Substitutions in an antibody Fv against an anaerobic benzoate catabolism regulator

The target was an anaerobic benzoate catabolism transcriptional regulator from Bacillota, possibly a single domain of it.

Target sequence: MQNDKVGSIIRKARLAHNMTQKQLADKMDISDKAISKWECGAGKPDICLILELSNVLGIDVRELLKVYEKS

Starting Fv: VH: EVQLLESGGGLVQPGGSLRLSCAASGFISSFPYMNWVRQAPGKGLEWVSSIFIPTGSTYYADSVKGRFTISRDNSKNTLYLQMNSLRAEDTAVYYCAGENRSLSMDVWGQGTTVTVSS VL: DIQMTQSPSSLSASVGDRVTITCRSSQRVFFFLNWYQQKPGKAPKLLIFVADTLQSGVPSRFRGSGSETDFTLTISGLQPEDSATYYCQQSISYPLTFGGGTKVEIK

Backbone model:
Amino acid sequence: MQNDKVGSIIRKARLAHNMTQKQLADKMDISDKAISKWECGAGKPDICLILELSNVLGIDVRELLKVYEKS
Amino acid sequence: EVQLLESGGGLVQPGGSLRLSCAASGFISSFPYMNWVRQAPGKGLEWVSSIFIPTGSTYYADSVKGRFTISRDNSKNTLYLQMNSLRAEDTAVYYCAGENRSLSMDVWGQGTTVTVSS
Amino acid sequence: DIQMTQSPSSLSASVGDRVTITCRSSQRVFFFLNWYQQKPGKAPKLLIFVADTLQSGVPSRFRGSGSETDFTLTISGLQPEDSATYYCQQSISYPLTFGGGTKVEIK
């Protein structure tokens, strides 16, 4: 599933920056429950949040945008 | 402000190889993406290849996969395109372009011309 | 792959005219649509990114609009220096793809 793949990418990048889910959520001014949902594939970030995630975590934006692809 | 300058173009026979260089006047690492885009004579723009600078992940148009390799050398602040097994349809002006996180190519070199002809 | 269909392929207009160029994607690209200007013998220059945002230094007579699959570039009050070929480009997914271009000529 694209959500599962993207969630794994988010989690790996967050851990590589030595951040907790709460620390990432605080940097983005959102709930850590949102981060948790994305990382486990239970939801997908809005488009605007994808750009911010890419900026904060150094992730290729296009890899995150795959959550919007049909699979 | 970063400026980009391509070099290494020329005339080559089909089946030959060339390596294009794109020298940056500023920090090439300031772009999250670097791209090669080509334009055949009298034709439109065609994306060739990208590299995502933070990870080094590379991407290619189907028309060049297996023949072209994008790479960079941080110590020389230079982007490369190794072109092997060249064909007549690879004849074009080749541009390097820096791409920002809004996914737009906002800095372009002036291009280098590759001509593949017998 | 996402095909970008640009229309018209060429047009001729007078100074002061309003010019509209359209771009349609074969799949949803949301706001990830760029417009470039290219003059003969020169490299492309970014005009508009994320569908509607002007690049720094671009005159306000240029306007981008649209979303999803249908996009327009409008030049209000065409100037002689706007004689160029214009390209749209989707940036949402690899392979990155450009429209076929629209050549704008001054009468």

The site comprised helical residues from I47 to N55 and from V61 to E69, joined by a loop containing G58, I59 and D60. Heavy- and light-chain residues are prefixed H: and L: and numbered sequentially along each chain; target residues have no prefix. All structures and binding changes were computed, not measured. The starting Fv was the first running best.

Mutant 1. H:F52L + L:S91D altered a ring lying against G58, I59 and D60, and a serine whose backbone hydrogen-bonded to R62. Predicted affinity was severely compromised. No reliable pose emerged, so contacts could not explain the loss.

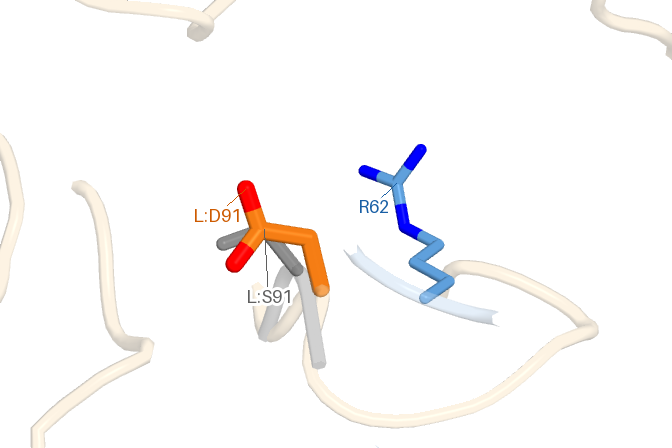
L:S91D near R62, overlaid on the earlier pose, with the old side chain gray, the new one orange and target residues blue. Here and below, any dashes link polar atoms that lie close in one sampled model; a bond that most other predictions lack is treated as absent in the text.

Mutant 2. H:F52Y + H:E99D + H:L103S changed the same ring, the glutamate salt-bridged to R62, and a leucine touching V61 and R62. This binder was predicted to grip the target worse. Its placement was uncertain, but aspartate may have been too short for the bridge, or serine too polar for V61.

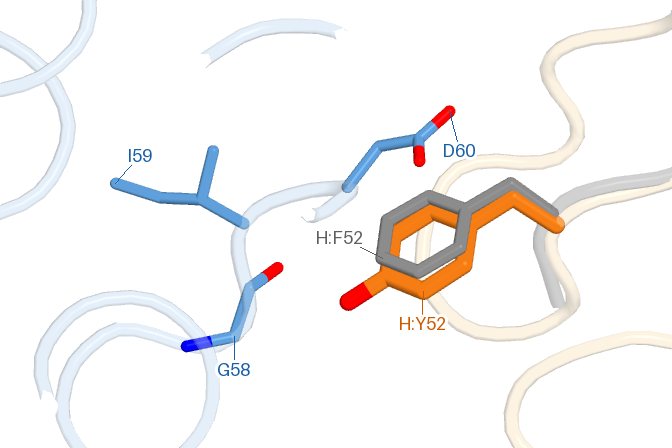
H:F52Y near G58, I59 and D60, overlaid on the earlier pose.

Mutant 3. H:R101L + L:F30S replaced an arginine that hydrogen-bonded to S54 and touched N55, and a ring resting on I47 and Y68. The variant was modelled as a weaker binder. H:L101 retained only N55, L:S30 merely grazed I47, and L:I92 lost L65. Both smaller side chains probably covered the helices less well.

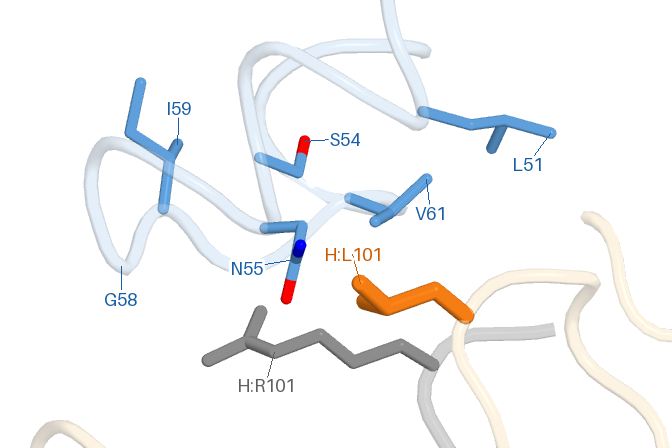
H:R101L near S54, N55 and V61.

Mutant 4. H:I53L + H:P54R changed a residue with no lasting target contact and a proline that skimmed G58. The pair seemed to leave predicted affinity intact. H:L53 stayed uninvolved, H:R54 settled against G58, and H:R101 traded a hydrogen bond to S54 for one to N55. These peripheral positions appeared tolerant, but the running best was kept.

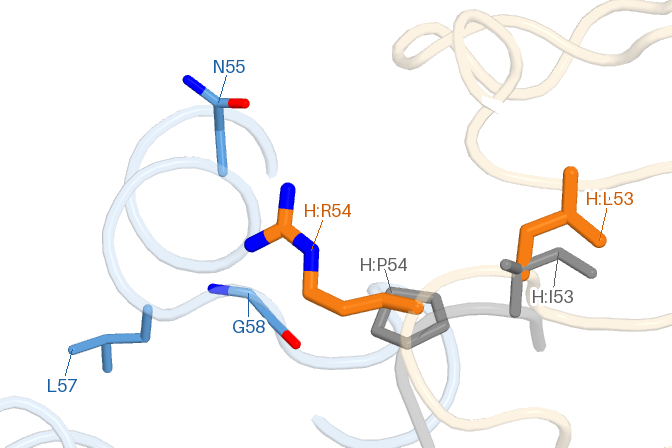
H:P54R + H:I53L near N55, L57 and G58.

Mutant 5. L:I92Y + L:S93F put rings in place of an isoleucine touching L65 and a serine brushing R62. This binder was predicted to bind about as strongly as the running best, and was not adopted. L:Y92 kept L65, L:F93 scarcely reached E69, and H:R101 gained G58. The added bulk apparently found little to cover.

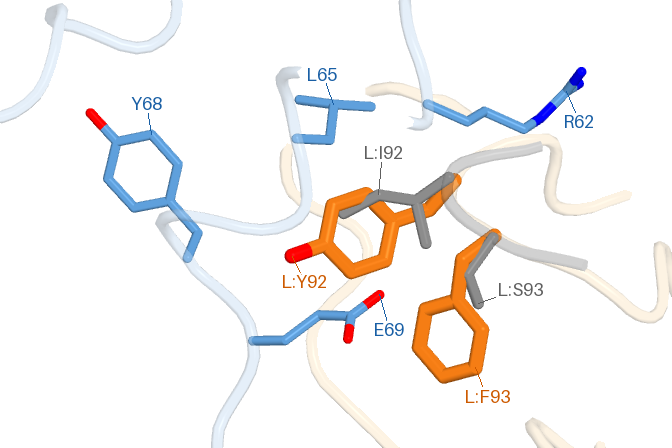
L:I92Y + L:S93F near R62, L65, Y68 and E69.

Mutant 6. L:F30R + L:Y94E introduced charges at the ring touching I47 and Y68 and at a tyrosine hydrogen-bonded to R62. Predicted affinity improved, making this the running best. L:R30 kept I47 and salt-bridged to E69, while L:E94 bridged to R62 despite lying near the like-charged E63. H:Y33 gained contact with V61 and R62, though H:L103 lost R62 and L:I92 loosened from L65. Charge complementarity was the likely benefit, but neither substitution was tested alone.

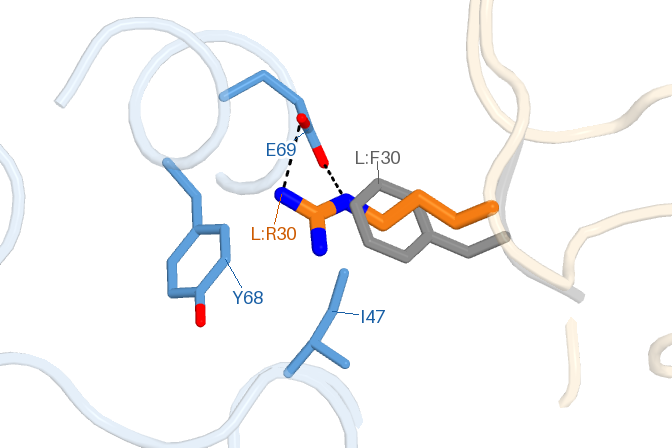
L:F30R near I47, Y68 and E69.

Mutant 7. H:F52L + H:R101T shrank the ring over the target loop and the arginine now hydrogen-bonded to N55. Predicted affinity fell steeply. The pose shifted: H:L52 held only D60, H:T101 just grazed L51, and H:Y33 lost its bond to the V61 backbone. The smaller residues probably supported the loop and its neighboring helix poorly.

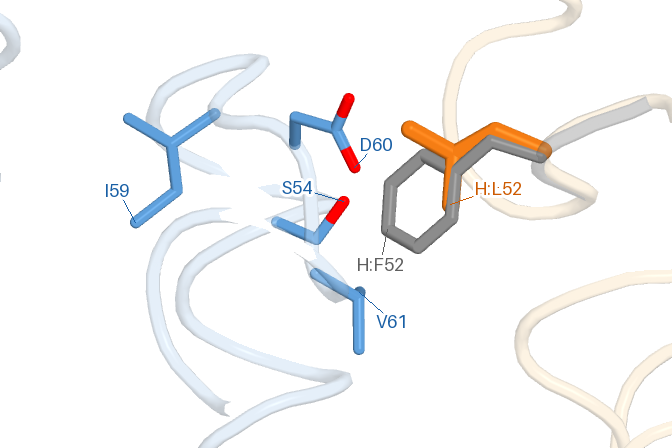
H:F52L near S54, I59, D60 and V61, with the earlier binder overlaid on the new pose.

Mutant 8. H:S57H + H:E99I replaced a serine at the edge of D60 and the glutamate paired with R62. The modelled grip was far worse. No pose was dependable, although isoleucine could not have supplied the salt bridge, a plausible cost.

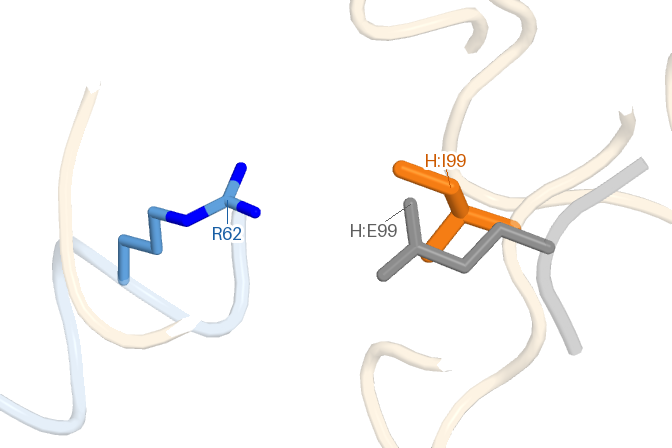
H:E99I near R62.

Mutant 9. H:S57E + H:Y59F + L:S93A changed the serines brushing D60 and R62, and a tyrosine hydrogen-bonded to D60 and E63. The variant was a much weaker binder in the prediction. H:E57 sat near both acids, H:F59 lacked the hydroxyl to bond with them, and L:A93 remained marginal. Repulsion and lost hydrogen bonds probably acted together.

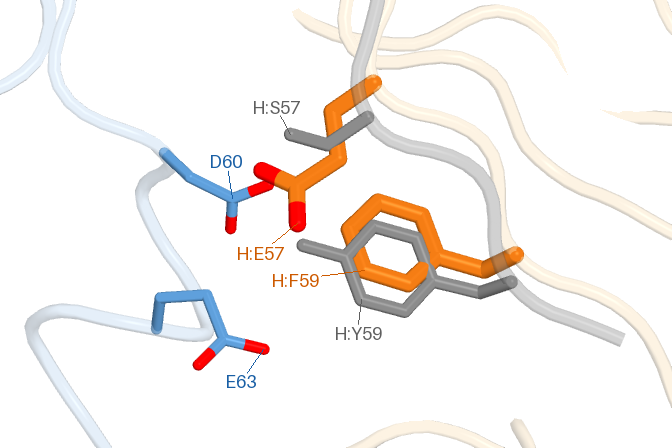
H:Y59F + H:S57E near D60 and E63.

Mutant 10. H:Y33M + H:L103E + L:S93G altered a tyrosine hydrogen-bonded to D60 and the V61 and R62 backbone, a leucine now against L51 and V61, and the serine beside R62. The combination greatly diminished computed affinity. The complex could not be placed reliably, but methionine lacks the hydroxyl, and glutamate would presumably suit the hydrophobic patch poorly.

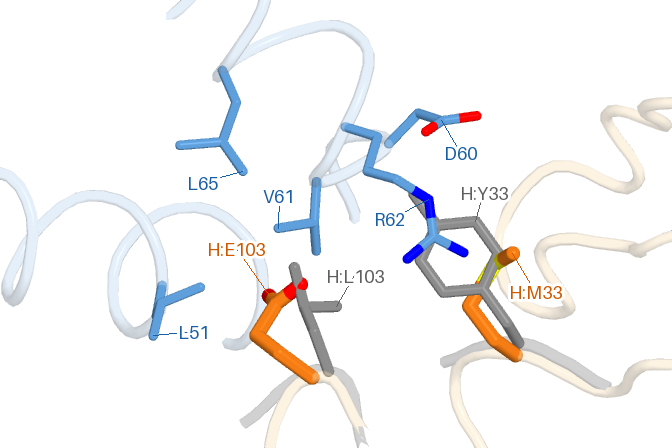
H:Y33M + H:L103E near L51, D60, V61 and R62, overlaid on the earlier pose.

Mutant 11. H:R101G + H:L103V removed the side chain bonded to N55 and shortened the one touching L51 and V61. This binder was expected to bind far more weakly than the running best. Its pose was unresolved; reduced packing and a more flexible CDR-H3 were possible causes.

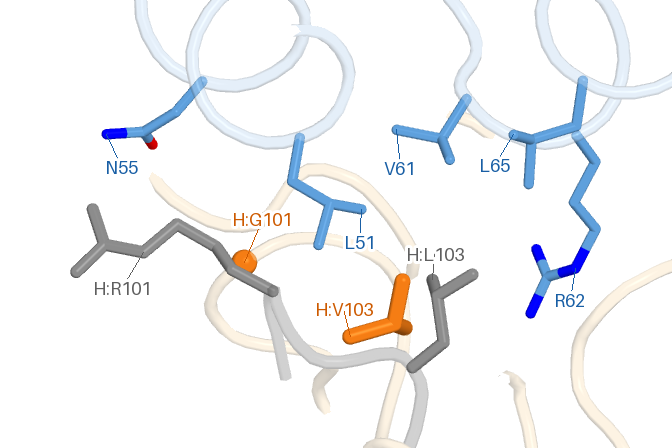
H:L103V + H:R101G near L51, N55 and V61.

Mutant 12. H:Y33R + H:F52D + L:I92V replaced both rings spanning G58 to R62, and an isoleucine now only skirting R62, L65 and E69. Predicted affinity dropped sharply. No trustworthy pose was found, though aspartate near D60 and the loss of aromatic packing could both have hurt.

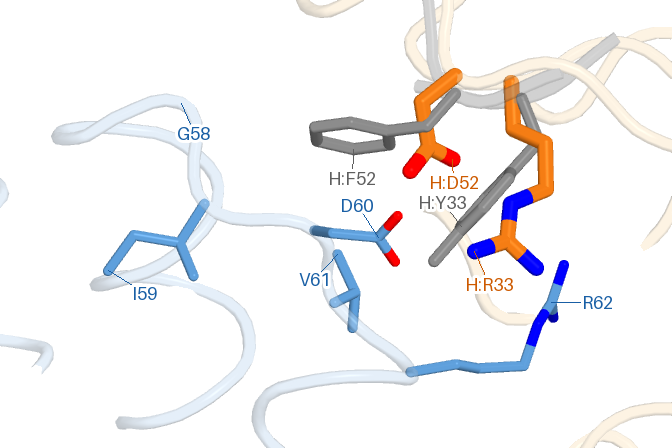
H:Y33R + H:F52D near G58 through R62, overlaid on the earlier pose.

Mutant 13. L:R30D + L:L96S reversed the charge paired with E69 and replaced a leucine lying against R62. Computed affinity was heavily compromised. L:D30 kept I47 but lost the bridge, and L:S96 made no lasting contact. H:Y33 and H:F52 also shed contacts, while H:R101 gained some. Weaker support for E69 and R62 probably outweighed that gain.

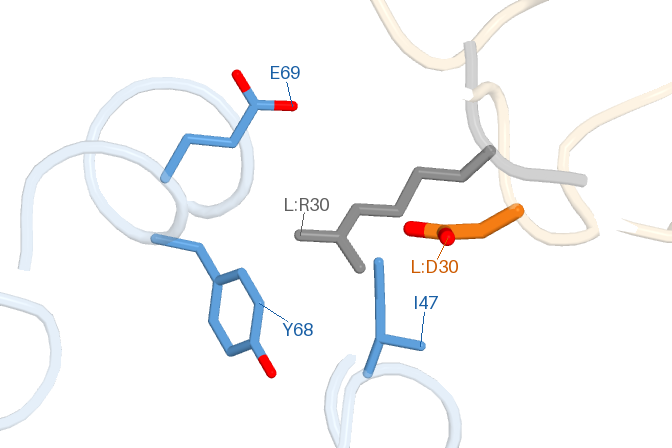
L:R30D near I47, Y68 and E69.

Mutant 14. H:Y59R + L:S91E changed the tyrosine bonded to D60 and E63 and the serine whose backbone held R62. The predicted grip was much worse, with no credible pose. Both charges looked complementary to their neighbors, so the longer side chains may simply have fitted badly.

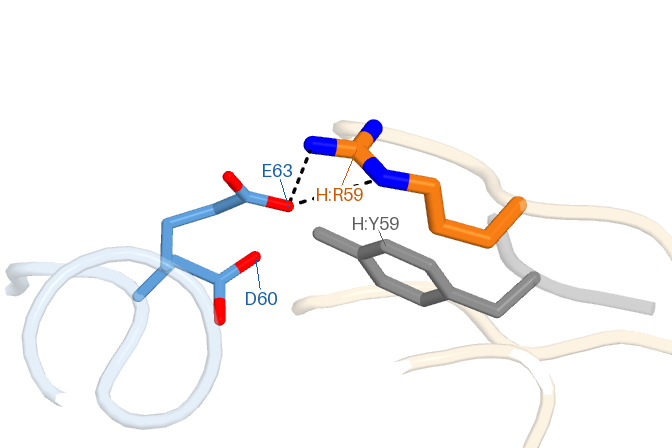
H:Y59R near D60 and E63.

Mutant 15. H:I53L + H:R101Y + L:S93A altered the noncontacting isoleucine, the arginine bonded to N55, and the serine beside R62. The variant was predicted to be a stronger binder and became the running best. H:Y101 lay across S54, N55 and V61, and H:L103 traded L51 for R62. Since H:L53 and L:A93 remained peripheral, the ring's broad packing was the likeliest explanation, although it was not isolated.

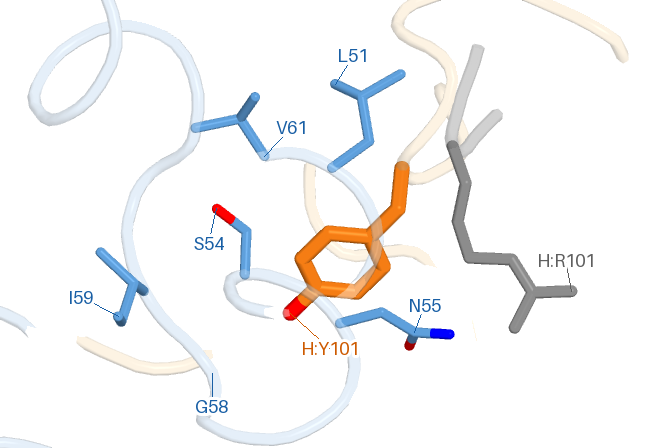
H:R101Y near S54, N55 and V61.

Mutant 16. H:Y101W + L:F32I enlarged that ring and replaced a phenylalanine touching I47, L51 and L65. The pair enhanced predicted affinity and was carried forward. H:W101 extended to G58 and hydrogen-bonded to N55, H:L103 regained L51, and L:I32 kept only L65. The indole's larger face and hydrogen-bond donor may have outweighed the lost light-chain packing, but the separate effects were unknown.

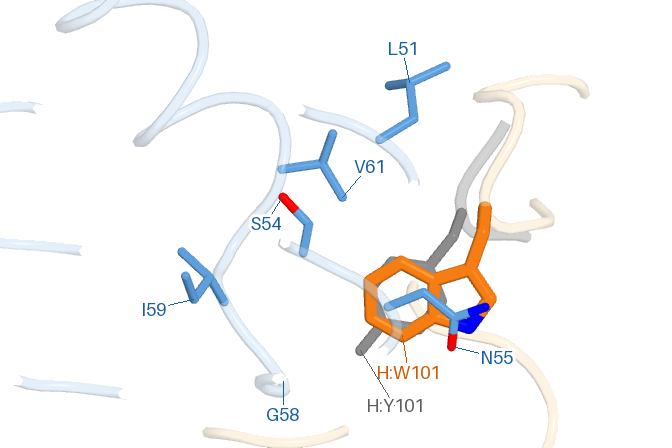
H:Y101W near S54, N55, G58 and V61.

Mutant 16 was the overall best, with a confidently modelled interface and predicted binding far stronger than at the start. It carried H:I53L + H:R101W + L:F30R + L:F32I + L:S93A + L:Y94E.

Final Fv: VH: EVQLLESGGGLVQPGGSLRLSCAASGFISSFPYMNWVRQAPGKGLEWVSSIFLPTGSTYYADSVKGRFTISRDNSKNTLYLQMNSLRAEDTAVYYCAGENWSLSMDVWGQGTTVTVSS VL: DIQMTQSPSSLSASVGDRVTITCRSSQRVRFILNWYQQKPGKAPKLLIFVADTLQSGVPSRFRGSGSETDFTLTISGLQPEDSATYYCQQSIAEPLTFGGGTKVEIK

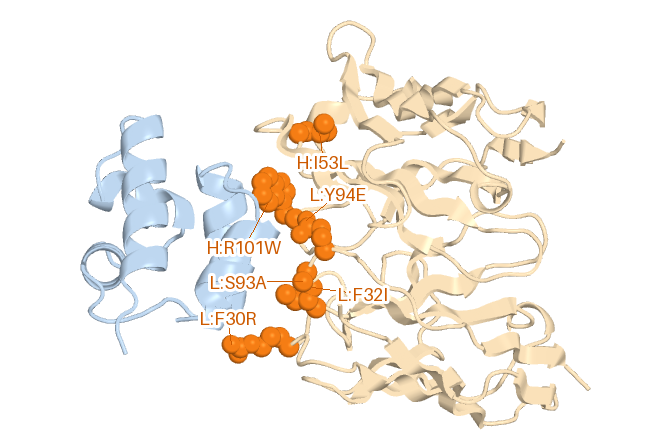
The final complex, with the target pale blue, the binder pale orange and side chains differing from the start as orange spheres.

The predictions favored a binder that enclosed R62, using the acids H:E99 and L:E94, the backbone of L:S91 and the hydrophobic L:L96. Around D60 and E63 they favored the hydrogen-bonding tyrosines H:Y33 and H:Y59, with H:F52 covering the loop. The best design laid a large aromatic, H:W101, over S54, N55, G58 and V61. Hydrophobic H:L103, L:F31 and L:I32 met L51, I47 and L65 respectively, and the basic L:R28 and L:R30 paired with E69.

Because substitutions always came in groups, the cautions apply to combinations. The predictions disfavored those that shrank H:101 or H:103, replaced H:Y33, H:F52, H:Y59 or H:E99, or put acids at H:57, L:30 or L:91. The marginal positions H:53, H:54, L:92 and L:93 appeared to offer the most freedom.